# Fitting a minibinder to the helices and loops of CutA

This site on the divalent-cation tolerance protein CutA, from Verrucomicrobiota, poses a problem of mixed chemistry. Its helices carry hydrophobic side chains among charged and polar ones, while the neighbouring strands and loops present aromatic rings, glutamates and backbone groups. A binder has to cover the greasy parts without leaving the polar ones cut off from both water and a partner.

Target sequence: MIERQNGTDEEVLICLTTFPDAEKASQIGTVWVESQLAACLNFLPGAESIYRWEGKIESSSEVLAIVKTTRGRLPELEASLQELHPYELPEFLILSPEGGSAEYLKWVRGETTLDKSPS

Starting minibinder, 81 residues: MPPRRKKRFVEVVSREERERIARRLLRRGFVMQPVPVEIDGEEVAQYYFAKRRGGKLYWLFARERDEETYTLEYNDPEVLR

Predicted structure:
Amino acid sequence: MIERQNGTDEEVLICLTTFPDAEKASQIGTVWVESQLAACLNFLPGAESIYRWEGKIESSSEVLAIVKTTRGRLPELEASLQELHPYELPEFLILSPEGGSAEYLKWVRGETTLDKSPS
Amino acid sequence: MPPRRKKRFVEVVSREERERIARRLLRRGFVMQPVPVEIDGEEVAQYYFAKRRGGKLYWLFARERDEETYTLEYNDPEVLR
Repeated sequence: MIERQNGTDEEVLICLTTFPDAEKASQIGTVWVESQLAACLNFLPGAESIYRWEGKIESSSEVLAIVKTTRGRLPELEASLQELHPYELPEFLILSPEGGSAEYLKWVRGETTLDKSPS
Repeated sequence: MPPRRKKRFVEVVSREERERIARRLLRRGFVMQPVPVEIDGEEVAQYYFAKRRGGKLYWLFARERDEETYTLEYNDPEVLR
């Protein structure tokens, strides 16, 4: 039951970002899930980042976040990242899965659809 | 990955002061969203306050630090005005 994707607003996307520690990852990730900007996030602590900064090679420990969301939510997710993330230039890379299990993709779409039902 | 951090403001307040701050933020038009997190099997209370004004988002997180105190983090001194 594999569904292939075609780039519509319902397309499920994986976004990669990093956080300086688990406290920031949980803080911001919870806002994104509660706001339905993401269906879920996976956090991988212990990521070692190596980069050149101001002419020197530096390293730091970070938490890698794998964010599951949909294309229609992407503009608001990126805006929230820019507003909440502690870095001046946070990582934000977008990956488009070729497809996935139909039931999983449906769940991600459901969790990232804003509930506008009258109560 | 980028090492430079944005300026953020952090302080520790009593639970009573946090409640006074929350009521003031709500009167000023901030929208509050509870965003509790689970740490080591225990739920830690956390509240997210936000208001957009003049194209800028003003925000504050209040996270339970212990039974009597909260840590506040916010992006602009105007938040606590």

All structures and binding effects described here were computed, not measured. Each trial was made on the best design so far, and mutations always refer to the binder.

## The N-terminal loop and the sheet facing the target's helices

Trial 1 combined R4H and V37L, and it scored below the starting design. In the binder's N-terminal loop, H4 kept the arginine's contacts with target W53 and E88, including the backbone hydrogen bond to E88, but lost the salt bridge to E54. On strand 3, V37 had rested against target S26, whereas leucine only grazed S26 and T30. Either change could have been responsible.

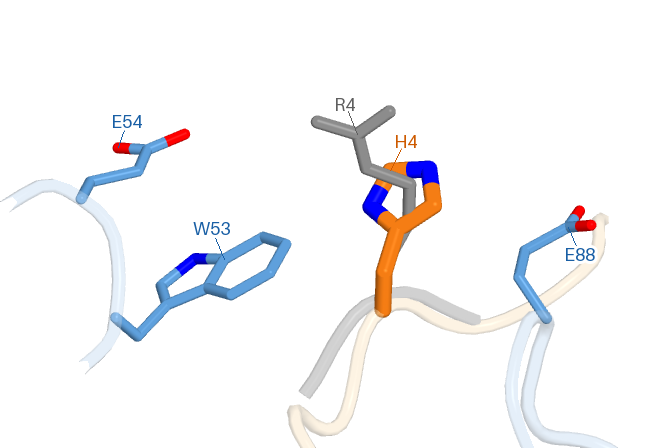
R4H beside target W53, E54 and E88, with the old side chain in gray, the new one in orange and target residues in blue. In every panel, a dashed line is a polar contact in that particular model; a bond that most other predictions lack is treated as absent in the text.

Trial 2, P3I with F61M, also ranked lower. Loop residue P3 had lain against target Y51 and W53; isoleucine touched Y51, E62 and Y87 and made a backbone hydrogen bond to Y51. On strand 6, F61 had covered target Q27 and V31, but methionine reached only Q27. The lost hydrophobic contact was a plausible cost, although the pairing left that open.

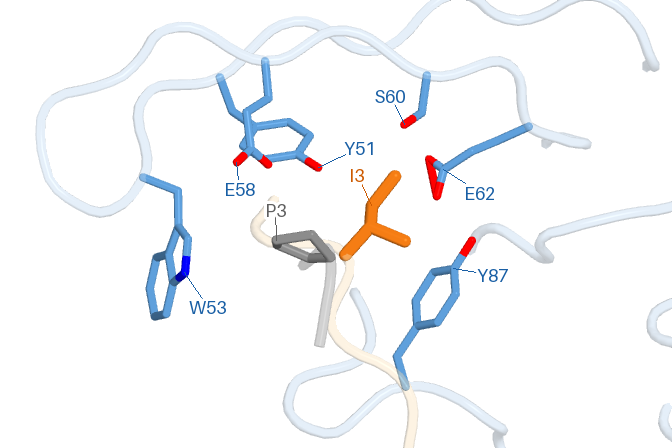
P3I among target Y51, W53, E62 and Y87.

In trial 3, R8F and F61M together scored far below the start. Binder loop residue R8 had hydrogen-bonded to the backbone of target H85. Phenylalanine, which has no side-chain donor, leaned on H85 and P86 instead. Binder M61 again missed target V31, so a polar contact and a hydrophobic one disappeared together.

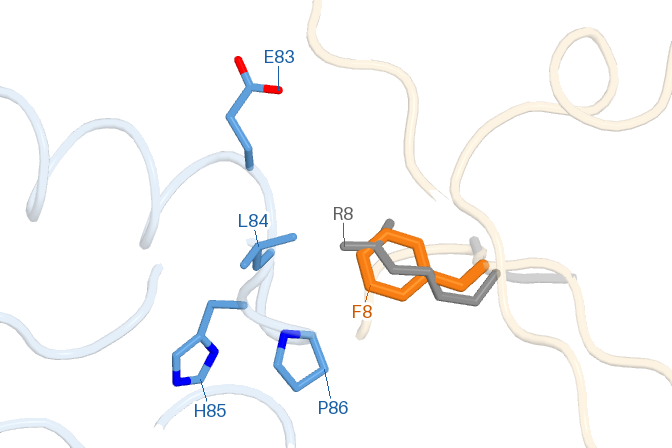
R8F near target E83, L84, H85 and P86.

Trial 4 made F61L alone, which was expected to give a much weaker binder. Leucine retained target Q27 but lost V31, and binder V37 came away from target S26. Hydrophobicity alone apparently could not replace the reach and flat face of the ring.

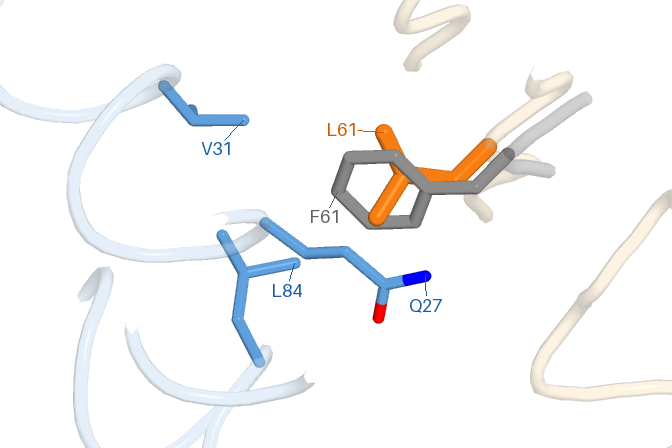
F61L with target Q27, V31 and L84.

With W59R, trial 5 ranked far lower than the start. The strand 6 tryptophan had covered target L84 while hydrogen-bonding to the backbone of E83, a double role suited to a large ring bearing an NH. The arginine could not be placed reliably, so what it did instead remained unknown.

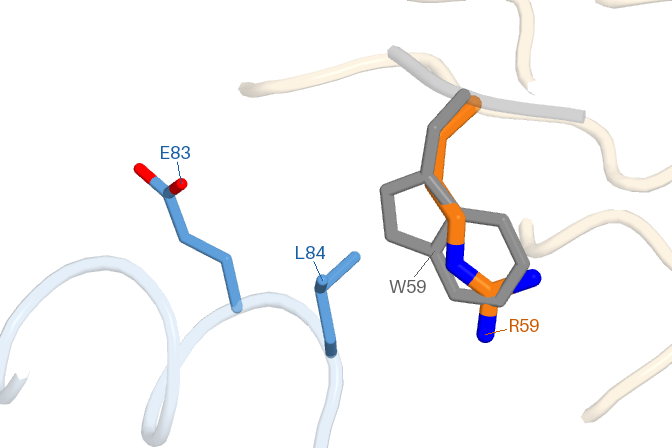
W59R next to target E83 and L84.

Trial 6, V35E, scored about level with the start and was not kept. The binder's loop valine had touched target T30, V31 and E34, while glutamate found no lasting partner. Elsewhere, binder Q33 gained contact with target V31, and binder V37 lost target S26. The valine's contacts may have been dispensable, or Q33 may have compensated.

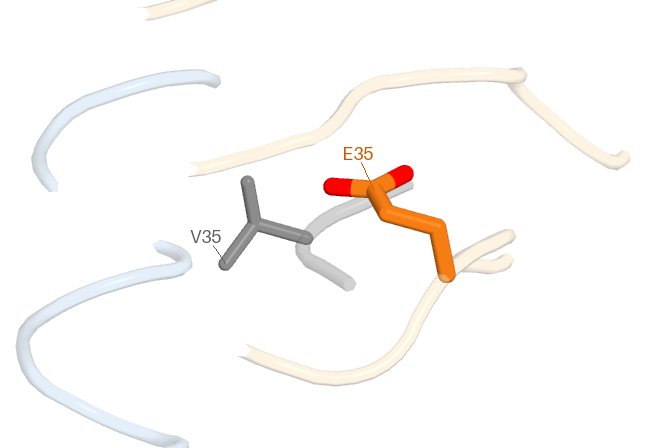
V35E with the old binder laid onto the new pose and no target residue close enough to draw.

Trial 7 introduced P3K and ranked higher, becoming the best design so far. Where proline had met target Y51 and W53, lysine lay along Y51, E62 and Y87 and formed a salt bridge with E62. Its methylenes suited the aromatic rings and its charged tip suited the glutamate, though the gain could also have come from freeing a backbone constrained by proline.

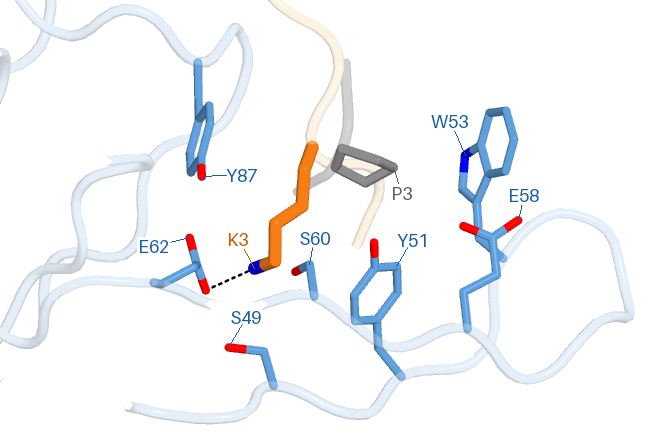
P3K surrounded by target Y51, W53, E62 and Y87.

In trial 8, F61I scored below the P3K design. Isoleucine held on to target Q27 but lost V31. Nearby, binder V37 moved from target S26 to T30, binder Q46 switched its hydrogen bond from target Q27 to T30, and binder R63 gained one to target S26. These adjustments apparently did not make up for the ring.

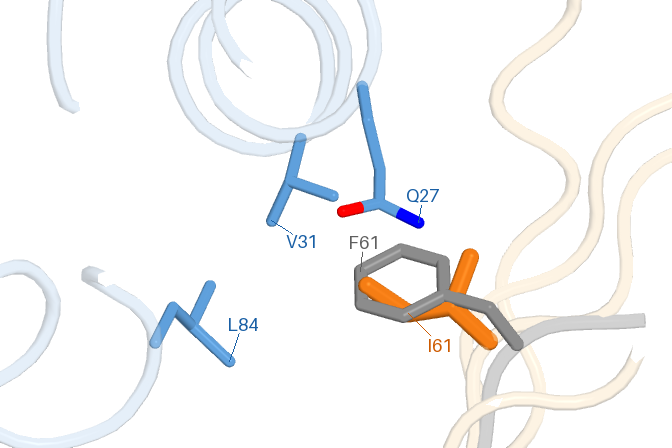
F61I facing target Q27, V31 and L84.

Trial 9 repeated F61L, now alongside K3, and the mutation was again expected to hurt badly. Leucine left target Q27 and only brushed V31. Binder Q46 traded its hydrogen bond to target Q27 for simple packing, and binder R52 lost its salt bridge to target E83, although binder R8 gained a hydrogen bond to that residue's backbone. The spread of changes suggested that F61 helped seat the whole sheet.

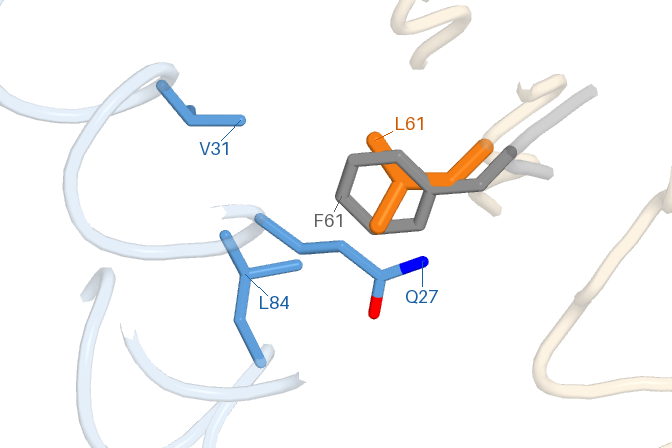
F61L beside target Q27, V31 and L84.

## Strands 2 and 3

Trial 10 paired Q33M with E38R and scored above the P3K design, so both were carried forward. On strand 2, Q33 had hydrogen-bonded to target S35 and the backbone of E34; methionine gave up those bonds and lay against E34. On strand 3, position 38 only skimmed target S26 before and after.

Exposed hydrogen bonds often contribute little because water competes for them, so packing may have been a good trade. The charge reversal might also have suited this glutamate-rich site. Neither mutation was tested alone.

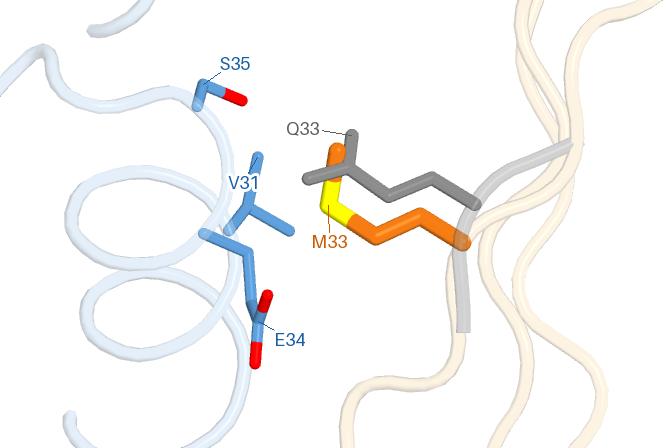
Q33M alongside target V31, E34 and S35.

## The N-terminal loop against the target's strands and loop

Trial 11, R4K, ranked about the same as the best design so far and was not adopted. By this stage binder R4 engaged only target E88, through packing and a backbone-to-backbone hydrogen bond. Lysine preserved both, consistent with an interaction that did not need arginine's tip. Binder K3 also settled against target E62.

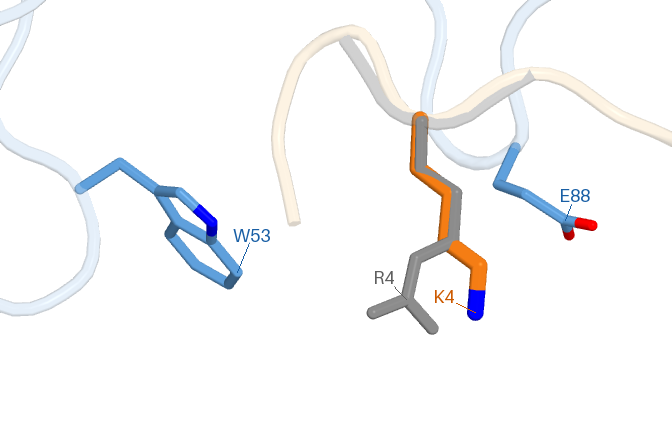
R4K with target W53 and E88.

In trial 12, K3M was expected to make little difference to binding, and lysine stayed. Methionine touched target W53, giving up Y51, Y87 and the salt bridge to E62. That argued against the salt bridge being essential to the earlier gain at this position.

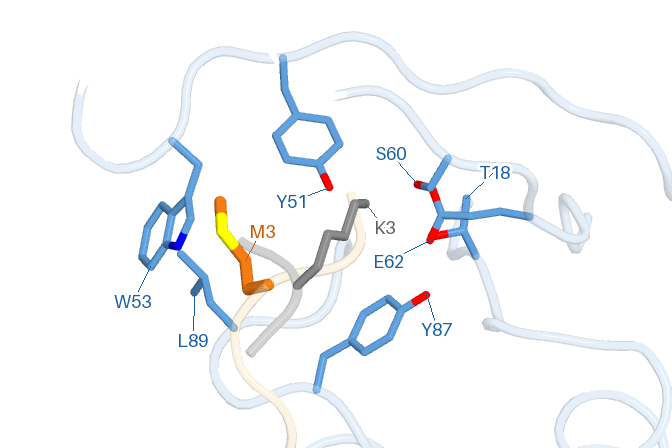
K3M among target Y51, W53, E62 and Y87.

Trial 13 made K6R, which scored about even and was left behind. Binder K6 already hydrogen-bonded to the target backbone at Q82, H85 and P86, the last through its own backbone. Arginine kept these and added bonds to the Q82 side chain and the backbones of Y87 and E88. The richer network did not explain the unchanged ranking.

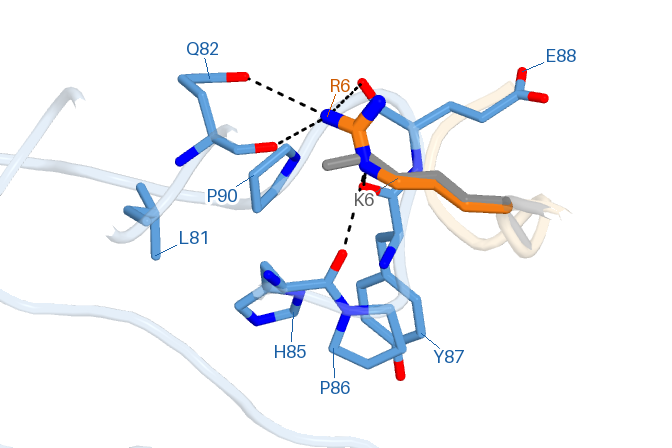
K6R beside target Q82, H85, P86, Y87 and E88.

K3L, in trial 14, left the ranking essentially unchanged, so K3 was retained. Leucine nestled against target Y51, E62 and Y87 without lysine's salt bridge, and binder P2 lost contact with target Y51. With both leucine and methionine matching lysine, replacing proline looked more important than adding charge.

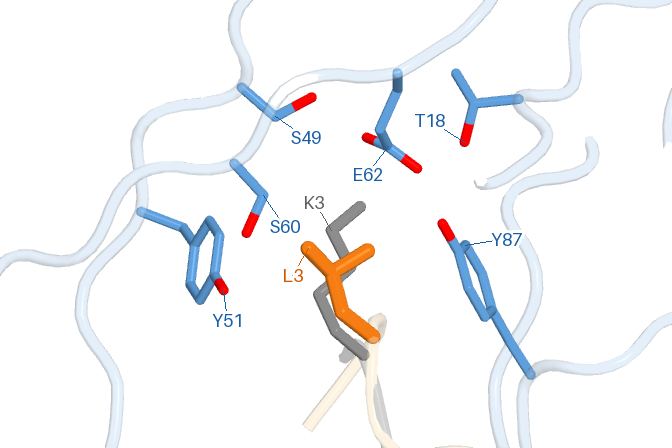
K3L near target Y51, E62 and Y87.

## The sheet around target Q27 and V31

Trial 15 combined P34I and F61Y and was expected to be a weaker binder than the best design so far. On strand 2, P34 had made only glancing contact with target E34, and isoleucine had no consistent partner. Binder Y61 still covered target Q27 and V31. Binder M33 replaced V35 against target V31, and binder Q46 gained a hydrogen bond to target E23.

These contacts gave no clear cause. The added hydroxyl may have been awkward to bury, or the proline may have helped shape the binder.

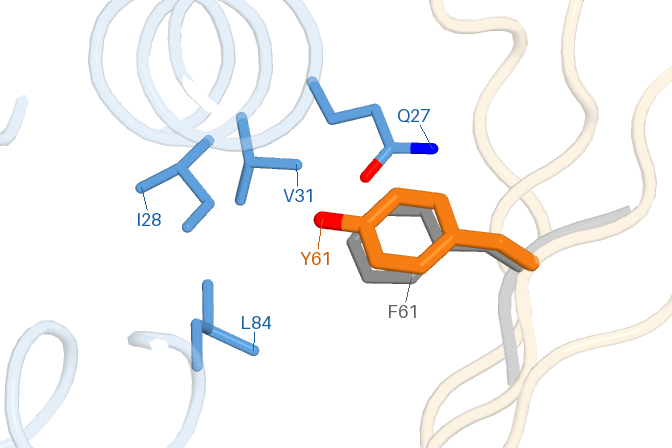
F61Y with target Q27, I28, V31 and L84.

Trial 16, Q46S, ranked higher and became the best design so far. On strand 5, serine hydrogen-bonded to target Q27 just as glutamine had. Around it, binder M33 gained target V31 and binder V35 shifted from V31 to Q27, while binder K3 added packing against target E62. A shorter side chain may have supplied the bond with less flexibility to lose, while leaving its neighbours room to settle.

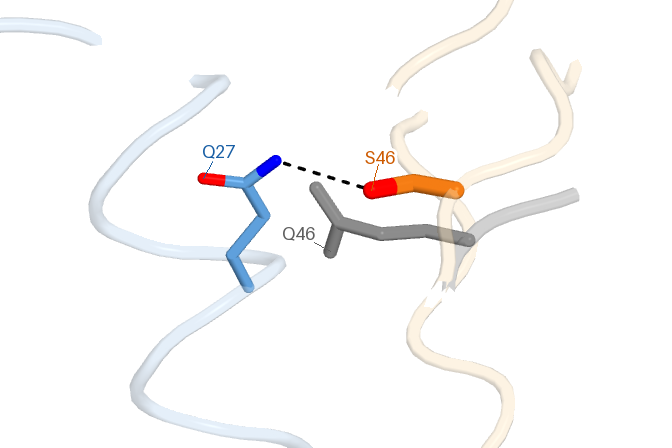
Q46S opposite target Q27.

## The N-terminal tip near target Y51 and W53

In trial 17, K3R scored on a par with the Q46S design and was not kept. Arginine preserved the contacts with target Y51 and Y87 and the salt bridge to E62, but no longer lay against that glutamate. Binder P2 also lost target Y51. Position 3 again appeared tolerant once proline was gone.

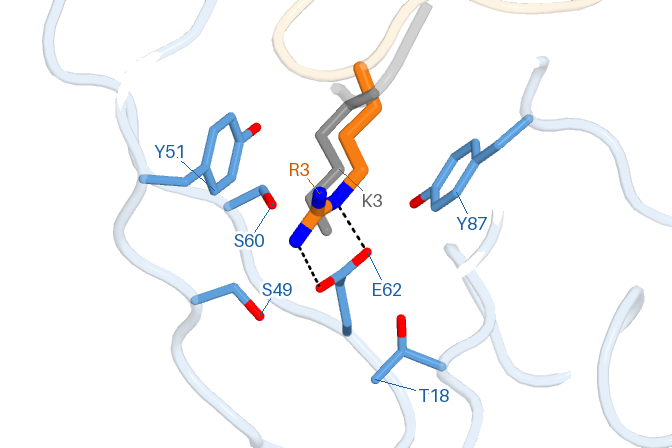
K3R next to target Y51, E62 and Y87.

Trial 18 made M1R, which was expected neither to help nor to hurt, and methionine remained. Both side chains rested on target W53. A tryptophan face can accommodate either a thioether or a guanidinium group, which may explain the indifference.

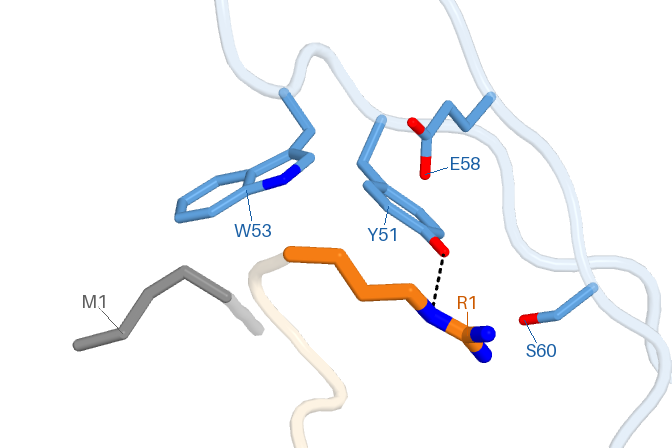
M1R near target Y51, W53, E58 and S60.

## The sheet around target E83 and L84

Trial 19, Y48E with L57V, scored below the best design so far. On strand 5, Y48 had spanned target V31 and L84, whereas glutamate reached only V31. On strand 6, valine kept the leucine's contact with target E83. Binder F61 picked up target L84, binder V35 returned from target Q27 to V31, and binder R38 gained a backbone hydrogen bond to target S26. Putting a charge in place of a ring over hydrophobic residues seemed the likelier cost, but L57V could have contributed.

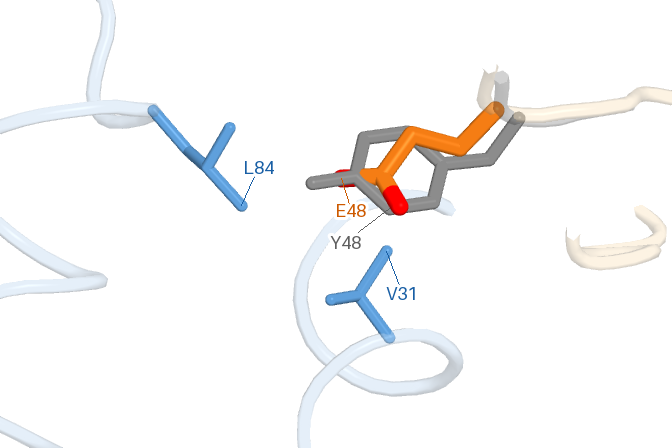
Y48E facing target V31 and L84.

## The whole interface

The overall best was the design from trial 16, carrying P3K, Q33M, E38R and Q46S. It ranked far higher than the start, and its interface was predicted with confidence.

Its sequence: MPKRRKKRFVEVVSREERERIARRLLRRGFVMMPVPVRIDGEEVASYYFAKRRGGKLYWLFARERDEETYTLEYNDPEVLR

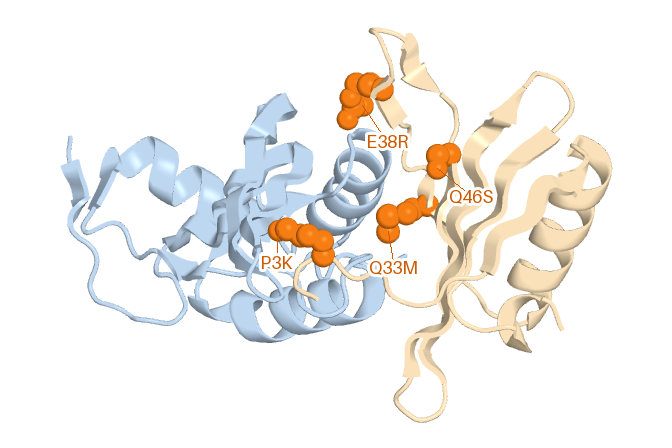
The final complex, with the target in pale blue, the binder in pale orange and side chains that differ from the start as orange spheres.

Against this target, the predictions favored an aromatic sheet face over the helical residues V31 and L84. The clearest evidence was for binder F61, spanning target Q27 and V31, and binder W59, covering target L84 while bonding to the E83 backbone. Binder Y48 probably belonged with them, though it was changed only in a pair. Beside these rings, the predictions preferred a small hydrogen-bonding serine at binder position 46, and methionine at 33 together with arginine at 38.

In the binder's N-terminal loop, they favored lysine over proline at position 3, with methionine, leucine and arginine doing about as well as lysine. Either lysine or arginine served at positions 4 and 6, which joined R8 in hydrogen-bonding to the backbone of the target's H85–E88 loop.

The changes to avoid were leucine or isoleucine at binder position 61 and arginine at 59. Methionine or tyrosine at 61, phenylalanine at 8, histidine at 4 and glutamate at 48 were also suspect, but each ranked lower only in company with another mutation.